Editing a minibinder against a Trafficking protein particle complex subunit 2-like protein from Parabasalia

Target sequence, possibly one domain of the full protein: MSDKKIACVAAIGPDNNPILLKSYCVEKRSQEIDTLLFCSLDYFENSIDSDPKYKSTNQWLGNLQTSDRFQIWGYKTNLNYKIVVFTFHNVPANNEDMKALCEKIKKIIFSAFMDPFYQPFTVIKSESIYKQIDALCQGQ

Starting binder, 81 residues: GPEEVARLVEEVREKIERVRERLERAGDERMAEAGERLEATFEEIAGRMDEEDLRSLLEYPLEEITNEELERLRAEYAASQ

Backbone model:
């Protein structure tokens, strides 16, 4: 049974380019997910961390947006890419668990920078990375 | 603190240098470029890493992964002959 908390995991590069995208929805990835993902990028641009007057090391942005089907969570990494996680709206998710999840996702993706055959900020194609993401997300 | 971060950065540099040396020994321009890109990427981001990030890099089995990739490339070359 795959009735999971996590509906989608994305990592978005500095040019708003997707570098990792994995959907766990039973239906084909909907236009709603694409639209919500695109809209969530505005919340990263509007965060207080982007204001030079407010110097902050806080990477966790919390719940960015809620739709009828999803809650959307944001993590602005210190390495110039963003993590976006969708949880199903009807499944409870607390802030600290989601922060911890995003920090684990960050570490998995971060290991891709240490792969000498991966060009940074391009689409991650490593089967090992996706297996690690799946293991982390499919037990939720 | 700052002294521990500096020490961890140097440990990561040593790890990357060992990988660069292995990639250079492969004798392939693509491998040398990969090693240079790895080092350049780390140096660009090192100032933004905290202790936890740096410890994660030290735990990552970079040398083993590099050896596995080099063996895969050797096998591809042999198969294409």
């Amino acid at each position: 049974m795959s009735d999971k908390k996590i509906a989608c995991v994305a990592a978005i590069g500095p040019d708003n380019n997707p570098i990792l995208l994995k959907s766990y929805c039973v239906e084909k990835r909907s236009q709603e997910i694409d639209t919500l993902l695109f809209c969530s990028l505005d919340y990263f641009e509007n965060s207080i961390d982007s204001d030079p007057k407010y110097k902050s090391t806080n990477q966790w942005l919390g719940n960015l947006q809620t739709s009828d089907r999803f809650q959307i969570w944001g993590y602005k990494t210190n390495l110039n890419y963003k993590i976006v996680v969708f949880t199903f709206h009807n499944v409870p998710a607390n802030n600290e668990d989601m922060k911890a999840l995003c920090e684990k996702i960050k570490k998995i993706i971060f290991s891709a920078f240490m792969d000498p055959f991966y060009q940074p900020f391009t689409v991650i194609k490593s089967e090992s990375i996706y297996k690690q993401i799946d293991a982390l997300c499919q037990g939720q | 603190g700052p002294e521990e971060v500096a020490r961890l950065v140097e440990e990561v540099r040593e790890k990357i240098e060992r990988v660069r040396e292995r990639l250079e020994r492969a004798g392939d321009e693509r491998m040398a470029e990969a090693g240079e890109r790895l080092e350049a990427t780390f140096e660009e981001i090192a100032g933004r890493m905290d202790e936890e990030d740096l410890r994660s890099l030290l735990e990552y089995p970079l040398e083993e992964i590099t050896n596995e990739e080099l063996e895969r490339l050797r096998a591809e070359y042999a198969a294409s002959q």

The site ran from a target helix bearing Lys106, Lys107, Phe110, Ser111 and Met114 into a loop bearing Pro116, Phe117 and Pro120, with Asn78 and Leu79 on another loop nearby. The four-helix binder met it mainly with nonpolar side chains, plus a few polar links around Asn78 and Lys106. Every structure and every statement about binding here came from prediction, with nothing measured. Each round edited the baseline, the best design up to that point. All edits were in the binder.

Round 1 made Ile45Phe and Asp53Glu. Ile45, in helix 2, had rested on target Leu79. Asp53, in helix 3, had hydrogen-bonded to target Asn78, formed a salt bridge with Lys106 and lain against Phe110. The variant scored about level with the baseline and was not kept. Phe45 added a contact with target Phe121, and the longer Glu53 preserved the aspartate's partners, probably because it offered the same carboxylate. Elsewhere, some contacts with target Pro116 and Phe117 lapsed.

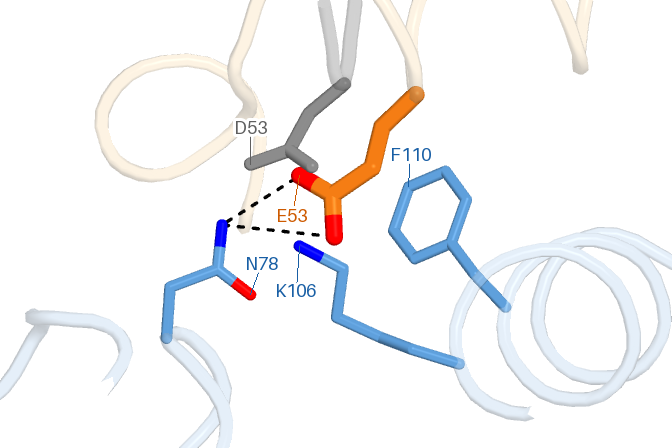
Asp53Glu near target Asn78, Lys106 and Phe110, with the old side chain gray, the new one orange and target residues blue. Only one of the repeated predictions is pictured each time, with dashes for its possible hydrogen bonds; the description keeps to bonds found in a majority of the models.

Round 2 tried Arg48Asn and Leu62Phe. Arg48, at the end of helix 2, had made a backbone hydrogen bond to target Asn78, and Leu62, in helix 4, had touched target Met114. Predicted binding was essentially unchanged, and the baseline stayed. The variant could not be placed reliably on the target, so its contacts offered no explanation.

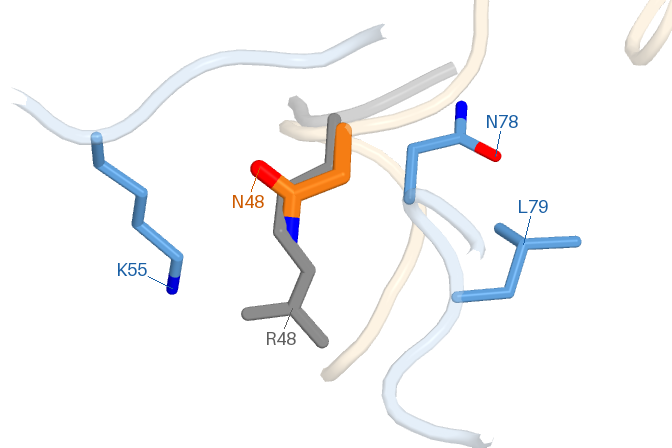
Arg48Asn with target Lys55, Asn78 and Leu79.

Round 3 paired Leu23Phe with Ser56Thr. Leu23, in helix 1, had leaned on target Pro116, while the binder's Ser56, in helix 3, had only grazed target Lys107. The pair was predicted to boost binding and became the baseline. Phe23 stayed on Pro116, and Thr56 now packed against Lys107 and Phe110. Aromatic rings sit well on proline, and threonine brings an extra methyl group, so either edit might have improved the nonpolar fit.

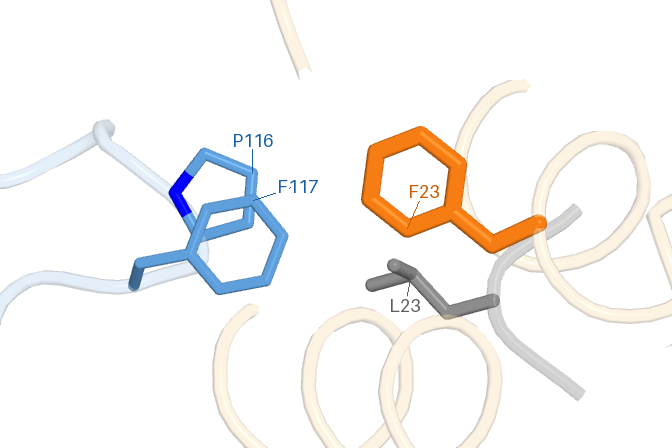
Leu23Phe beside target Pro116 and Phe117.

Round 4 combined Phe23Ile, Leu38Pro, Met49Ile and Arg74Val. Phe23 had covered target Pro116, and Leu38, in helix 2, had touched Met114 and Pro116. Met49, in the loop after helix 2, had met target Phe110, and Arg74, in helix 4, had met Phe117. By the model, this variant was less likely to bind, and it was dropped. No dependable binding geometry emerged. Proline was a natural suspect, since it lacks the amide hydrogen a helix needs, but three other contacts had been edited too.

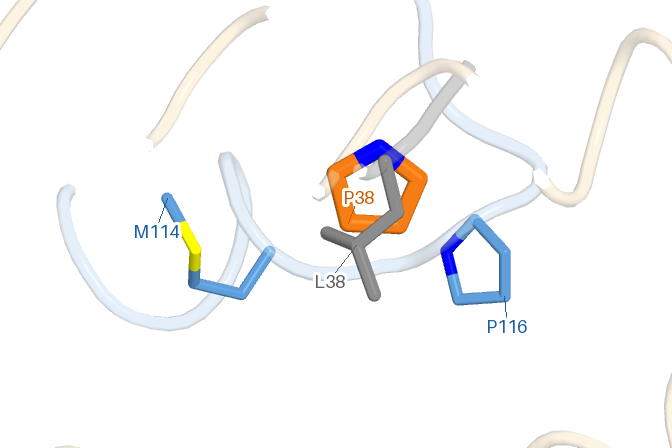
Leu38Pro with target Met114 and Pro116.

Round 5 introduced Asp53Pro and Leu73Phe. Asp53 had engaged target Asn78, Lys106 and Phe110, whereas Leu73, in helix 4, had just brushed Asp115 and Phe117. The design scored far below the baseline and was discarded. Its placement was uncertain. Unlike the earlier glutamate, proline could not supply a salt bridge and might have distorted helix 3, though Phe73 could have contributed.

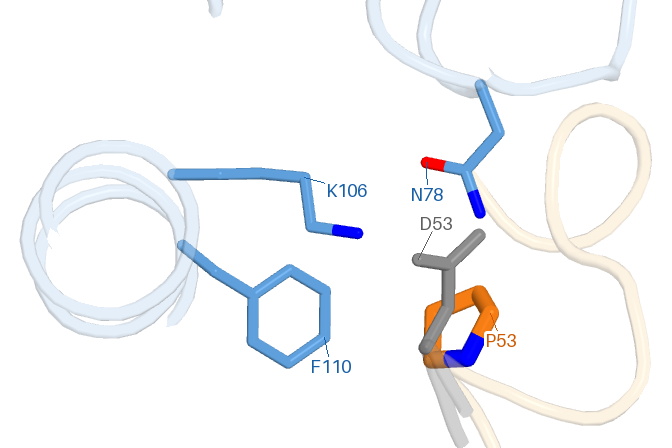
Asp53Pro with target Asn78, Lys106 and Phe110.

Round 6 made Tyr60Thr and Arg74Asn. Tyr60, in the loop after helix 3, had lain on target Ser111 and Met114, and Arg74 on Phe117. The variant was about as likely to bind as the baseline, by the model, and did not replace it. Thr60 had no lasting target contact, while Asn74 still touched Phe117. New interactions, including a salt bridge from binder Asp50 to target Lys106, may have offset the missing ring.

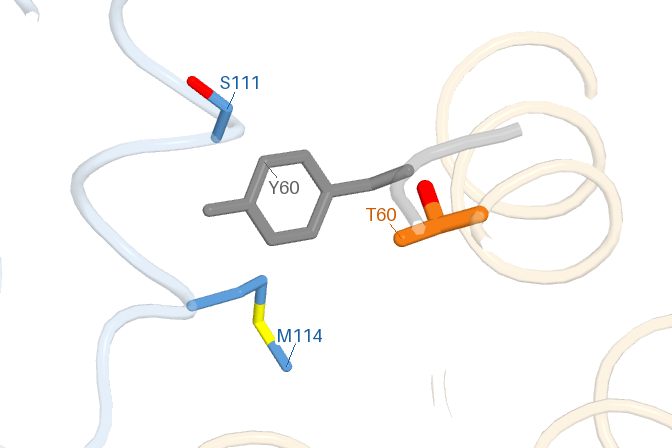
Tyr60Thr next to target Ser111 and Met114.

Round 7 brought Arg37Lys, Met49Arg, Leu73Val and Tyr77Phe. Arg37, in helix 2, had hydrogen-bonded to the backbone of target Pro116, and Met49 had touched Phe110. In helix 4, Leu73 had skimmed target Asp115 and Phe117, and Tyr77 had packed against Phe117 and Tyr118. Together the edits were predicted to diminish binding, and none was kept. Lys37 bonded to target Gln119 instead and Val73 touched Phe117, but Arg49 and Phe77 made no stable contact. Losing the backbone bond, or the packing at 49 and 77, could have explained the decline.

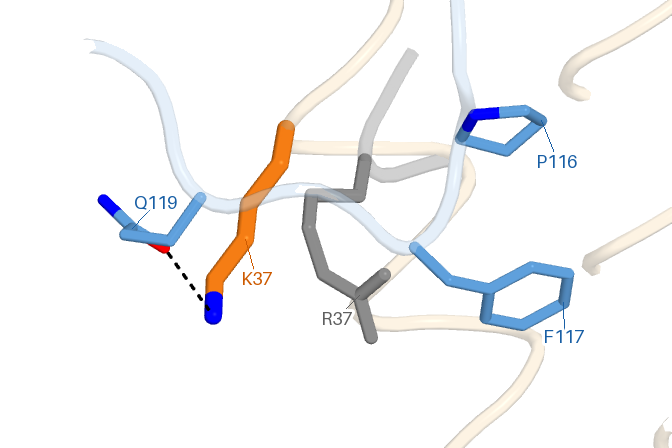
Arg37Lys with target Pro116, Phe117 and Gln119.

Round 8 tested Arg30Tyr, Arg37Val, Arg74Gln and Ser80Ile. Arg30, in helix 2, had had no regular partner. Arg37 had bonded to the target's Pro116 backbone, Arg74 had touched Phe117, and Ser80, near the end of helix 4, had touched Lys125. The result scored below the baseline and was set aside. The modelled complex was too uncertain to read, although a valine side chain could not have replaced the hydrogen bond of Arg37.

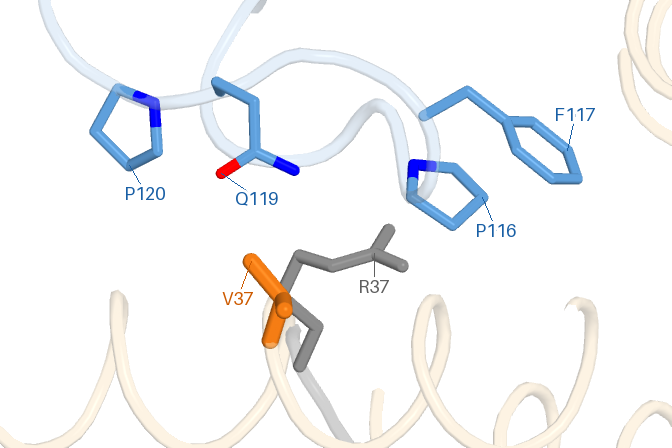
Arg37Val with target Pro116, Phe117, Gln119 and Pro120.

Round 9 made Asp50Asn and Ile65Val. Asp50, in the loop after helix 2, had hydrogen-bonded to target Asn78, and Ile65, in helix 4, had held no steady contact. This design was more likely to bind, by the model, and took over as the baseline. Asn50 only grazed target Ser56, Asn58, Asn78 and Lys106, and Val65 stayed off the interface. Binder Arg48 gained contacts with target Ser56 and Asn80, while several others were lost. The contacts did not clearly account for the gain.

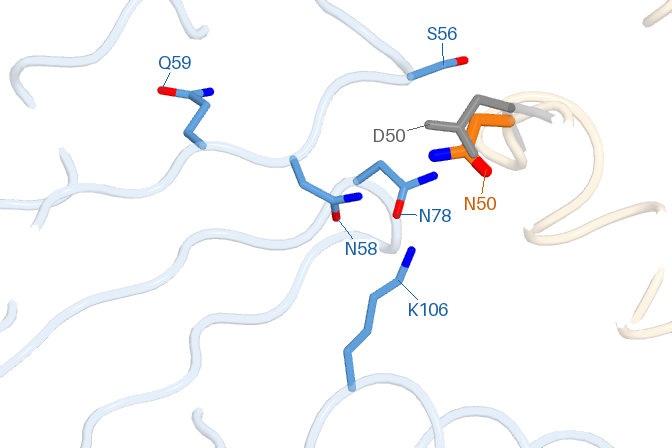
Asp50Asn among target Ser56, Asn58, Gln59, Asn78 and Lys106.

Round 10 combined Lys15Arg, Glu44Arg, Asn50Asp and Thr66Val. Lys15, in helix 1, and Thr66, in helix 4, had lacked steady partners. Glu44, in helix 2, had barely reached target Pro120 and Phe121, and Asn50 had lightly touched the region around Asn78. The variant scored far above the baseline and replaced it. The binder shifted on the target. Arg44 packed against Phe121, Arg15 brushed Met114, the restored Asp50 made only glancing contacts, and Val66 made none that held. Binder Val12 and Ile16 now met target Met114, and Phe23 reached Phe117. Arginine can lie favorably along an aromatic ring, and that, with fuller cover of Met114, plausibly helped, though no edit was isolated.

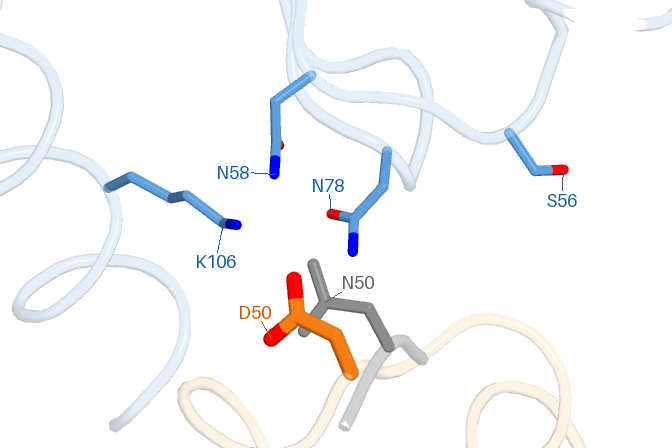
Asn50Asp with target Ser56, Asn58, Asn78 and Lys106.

Round 11 tried Ile45Ala and Asp50Glu. Ile45 had by now been nestled against target Leu79, Phe113 and Phe121, while Asp50 had skimmed Asn58, Asn78 and Lys106. The edits were predicted to diminish binding sharply and were not kept. Ala45 barely reached Leu79, Glu50 remained peripheral, and binder Ile16 and Arg44 lost their packing on Met114 and Phe121. Alanine was probably too small to fill the space among the three nonpolar target residues.

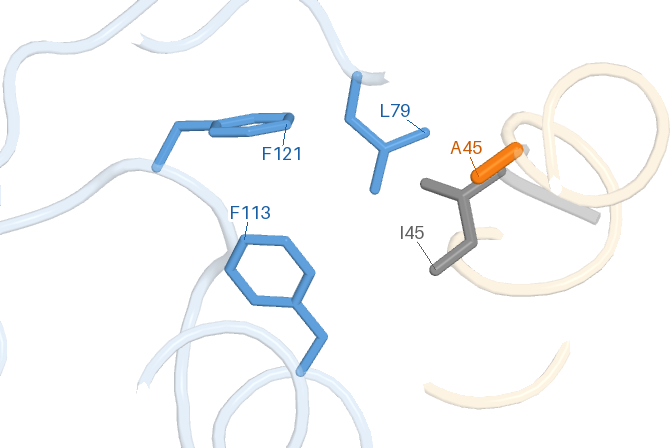
Ile45Ala with target Leu79, Phe113 and Phe121.

Round 12 made Ile16Val, Arg44Tyr, Glu52Asp and Glu69Ala. Ile16, in helix 1, had touched target Met114, and Arg44 had touched Phe121. Glu52, in helix 3, had had no consistent partner, and Glu69, in helix 4, had lain against target Phe117. By the model, the variant was much less likely to bind, so the baseline stood. Tyr44 and Ala69 kept their positions' partners, and Asp52 had none. Val16 no longer held Met114, nor did binder Val12, and Arg37 lost its bond to Pro116 and its packing on Pro120. These losses seemed the likeliest cause.

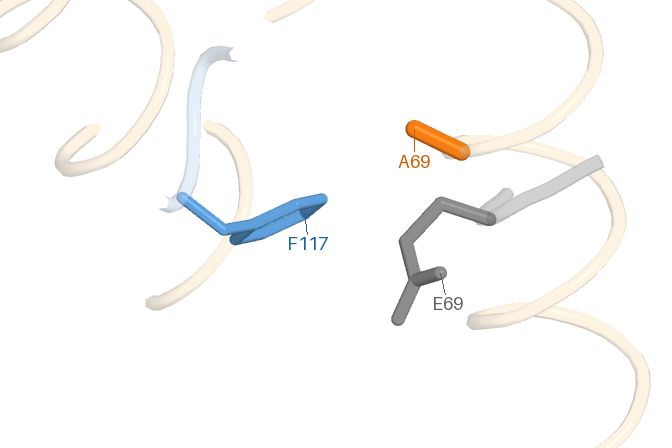
Glu69Ala beside target Phe117.

Round 13 paired Ala34Trp with Arg37Ser, both in helix 2. Ala34 had sat against target Pro116 and Phe117, and Arg37 had bonded to the Pro116 backbone and rested on Pro120. The pair scored far below the baseline and was dropped. Trp34 touched only Phe117, Ser37 had no steady contact, and binder Thr41 lost target Phe113. Serine was presumably too short to reach the loop, and tryptophan may have crowded a spot where alanine had fitted closely.

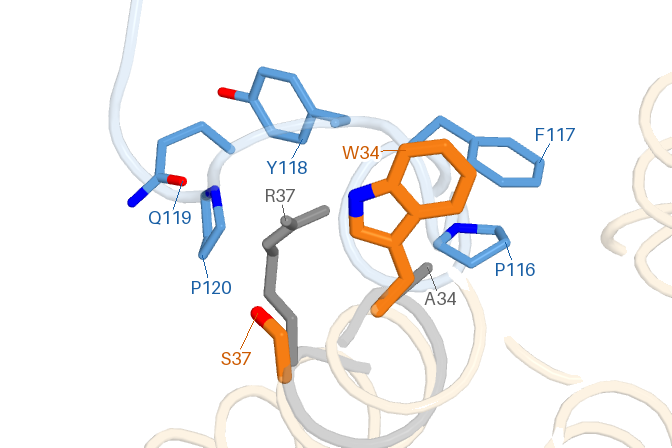
Arg37Ser and Ala34Trp along target Pro116, Phe117, Tyr118, Gln119 and Pro120.

Round 14 edited helix 2 with Ala34His, Thr41Leu, Ile45Phe and Arg48Asn. Ala34 had touched target Pro116 and Phe117, Thr41 had touched Phe113 and Pro120, and Ile45 had touched Leu79, Phe113 and Phe121. Arg48 had packed on target Ser56 and Leu79 and made its backbone bond to Asn78. The set was predicted to diminish binding greatly and was rejected. His34 lost Pro116, Phe45 lost Phe113, and Leu41 kept both partners. Asn48 lost Leu79 but added a hydrogen bond to the Asn78 backbone. Three larger side chains on one face may have spoiled the fit. Phe45 and Asn48 had each appeared in neutral rounds on the starting design, so neither was clearly at fault.

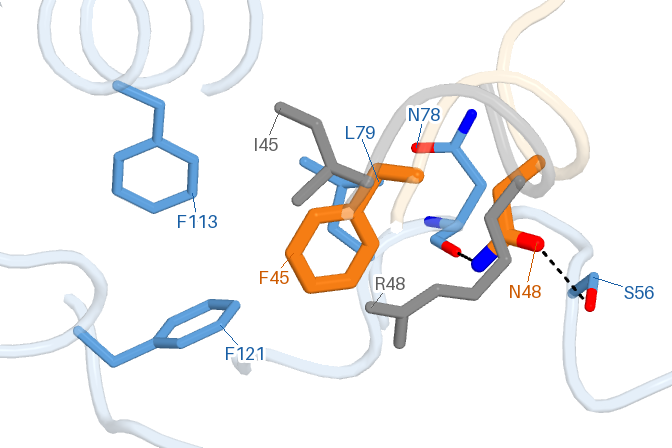
Arg48Asn and Ile45Phe with target Ser56, Asn78, Leu79, Phe113 and Phe121.

Round 15 tried Arg48His and Leu62Ile. Arg48 had engaged target Ser56, Asn78 and Leu79, and Leu62 had rested on Pro116. Predicted binding hardly moved, and the baseline remained. His48 kept the backbone bond to Asn78 and the contact with Leu79, while Ile62 merely brushed Met114. A bond made by the main chain can survive a side-chain swap, which may explain the tolerance at 48.

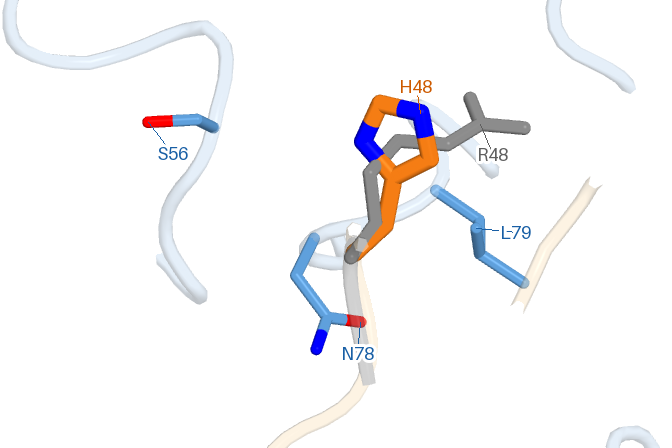
Arg48His with target Ser56, Asn78 and Leu79.

Round 16 combined Arg30Lys, Arg44Glu, Leu57Phe and Tyr60Phe. Arg30 had had no steady partner, and Arg44 had lain on target Phe121. Leu57, in helix 3, had touched target Met114, and Tyr60 had touched Ser111, Met114 and Asp115. The variant was far less likely to bind, by the model, and was not adopted. Lys30 remained unengaged, Glu44 scarcely reached Phe121, Phe57 added Phe110, and Phe60 lost Asp115. Binder Val12 and Ile16 came off Met114, and Thr41 off Phe113. Glutamate suits an aromatic face poorly, and the bulkier Phe57 may have disturbed packing around Met114, but the effects could not be separated.

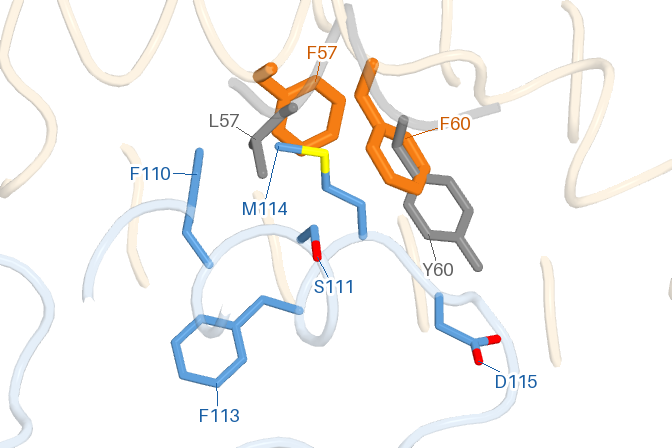
Tyr60Phe and Leu57Phe with target Phe110, Ser111, Phe113, Met114 and Asp115.

The best design was the one from round 10, which scored far above the start and had a confidently predicted interface. It carried Lys15Arg, Leu23Phe, Glu44Arg, Ser56Thr, Ile65Val and Thr66Val, with position 50 back at aspartate.

Final sequence: GPEEVARLVEEVRERIERVRERFERAGDERMAEAGERLEATFERIAGRMDEEDLRTLLEYPLEEVVNEELERLRAEYAASQ

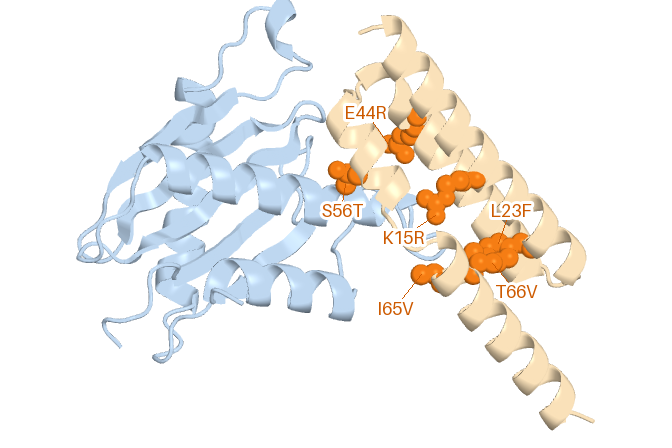
The final complex, with the target pale blue, the binder pale orange and side chains that differ from the start as orange spheres.

The predictions favored a close nonpolar fit, with the caution that every round changed several residues at once. Target Met114 was best surrounded by aliphatic side chains at binder positions 12, 16, 38 and 57. Target Pro116 and Phe117 were covered by an aromatic at 23 and a small alanine at 34, with Met31 alongside. Target Leu79, Phe113 and Phe121 suited a substantial hydrophobe such as Ile45, flanked by Thr41 and Arg44, and Phe110 was met by Met49. Among polar contacts, the predictions favored arginine at 37 for the Pro116 backbone and a carboxylate at 53 for Asn78 and Lys106. Binder positions 48, 60, 62 and 74 accepted some substitutions, and 50 showed no clear preference. The changes to avoid, as judged by the lower-scoring designs that contained them, were proline at helical positions 38 and 53, bulk at 34, smaller side chains at 16 and 45, and replacing the arginines at 37 and 44.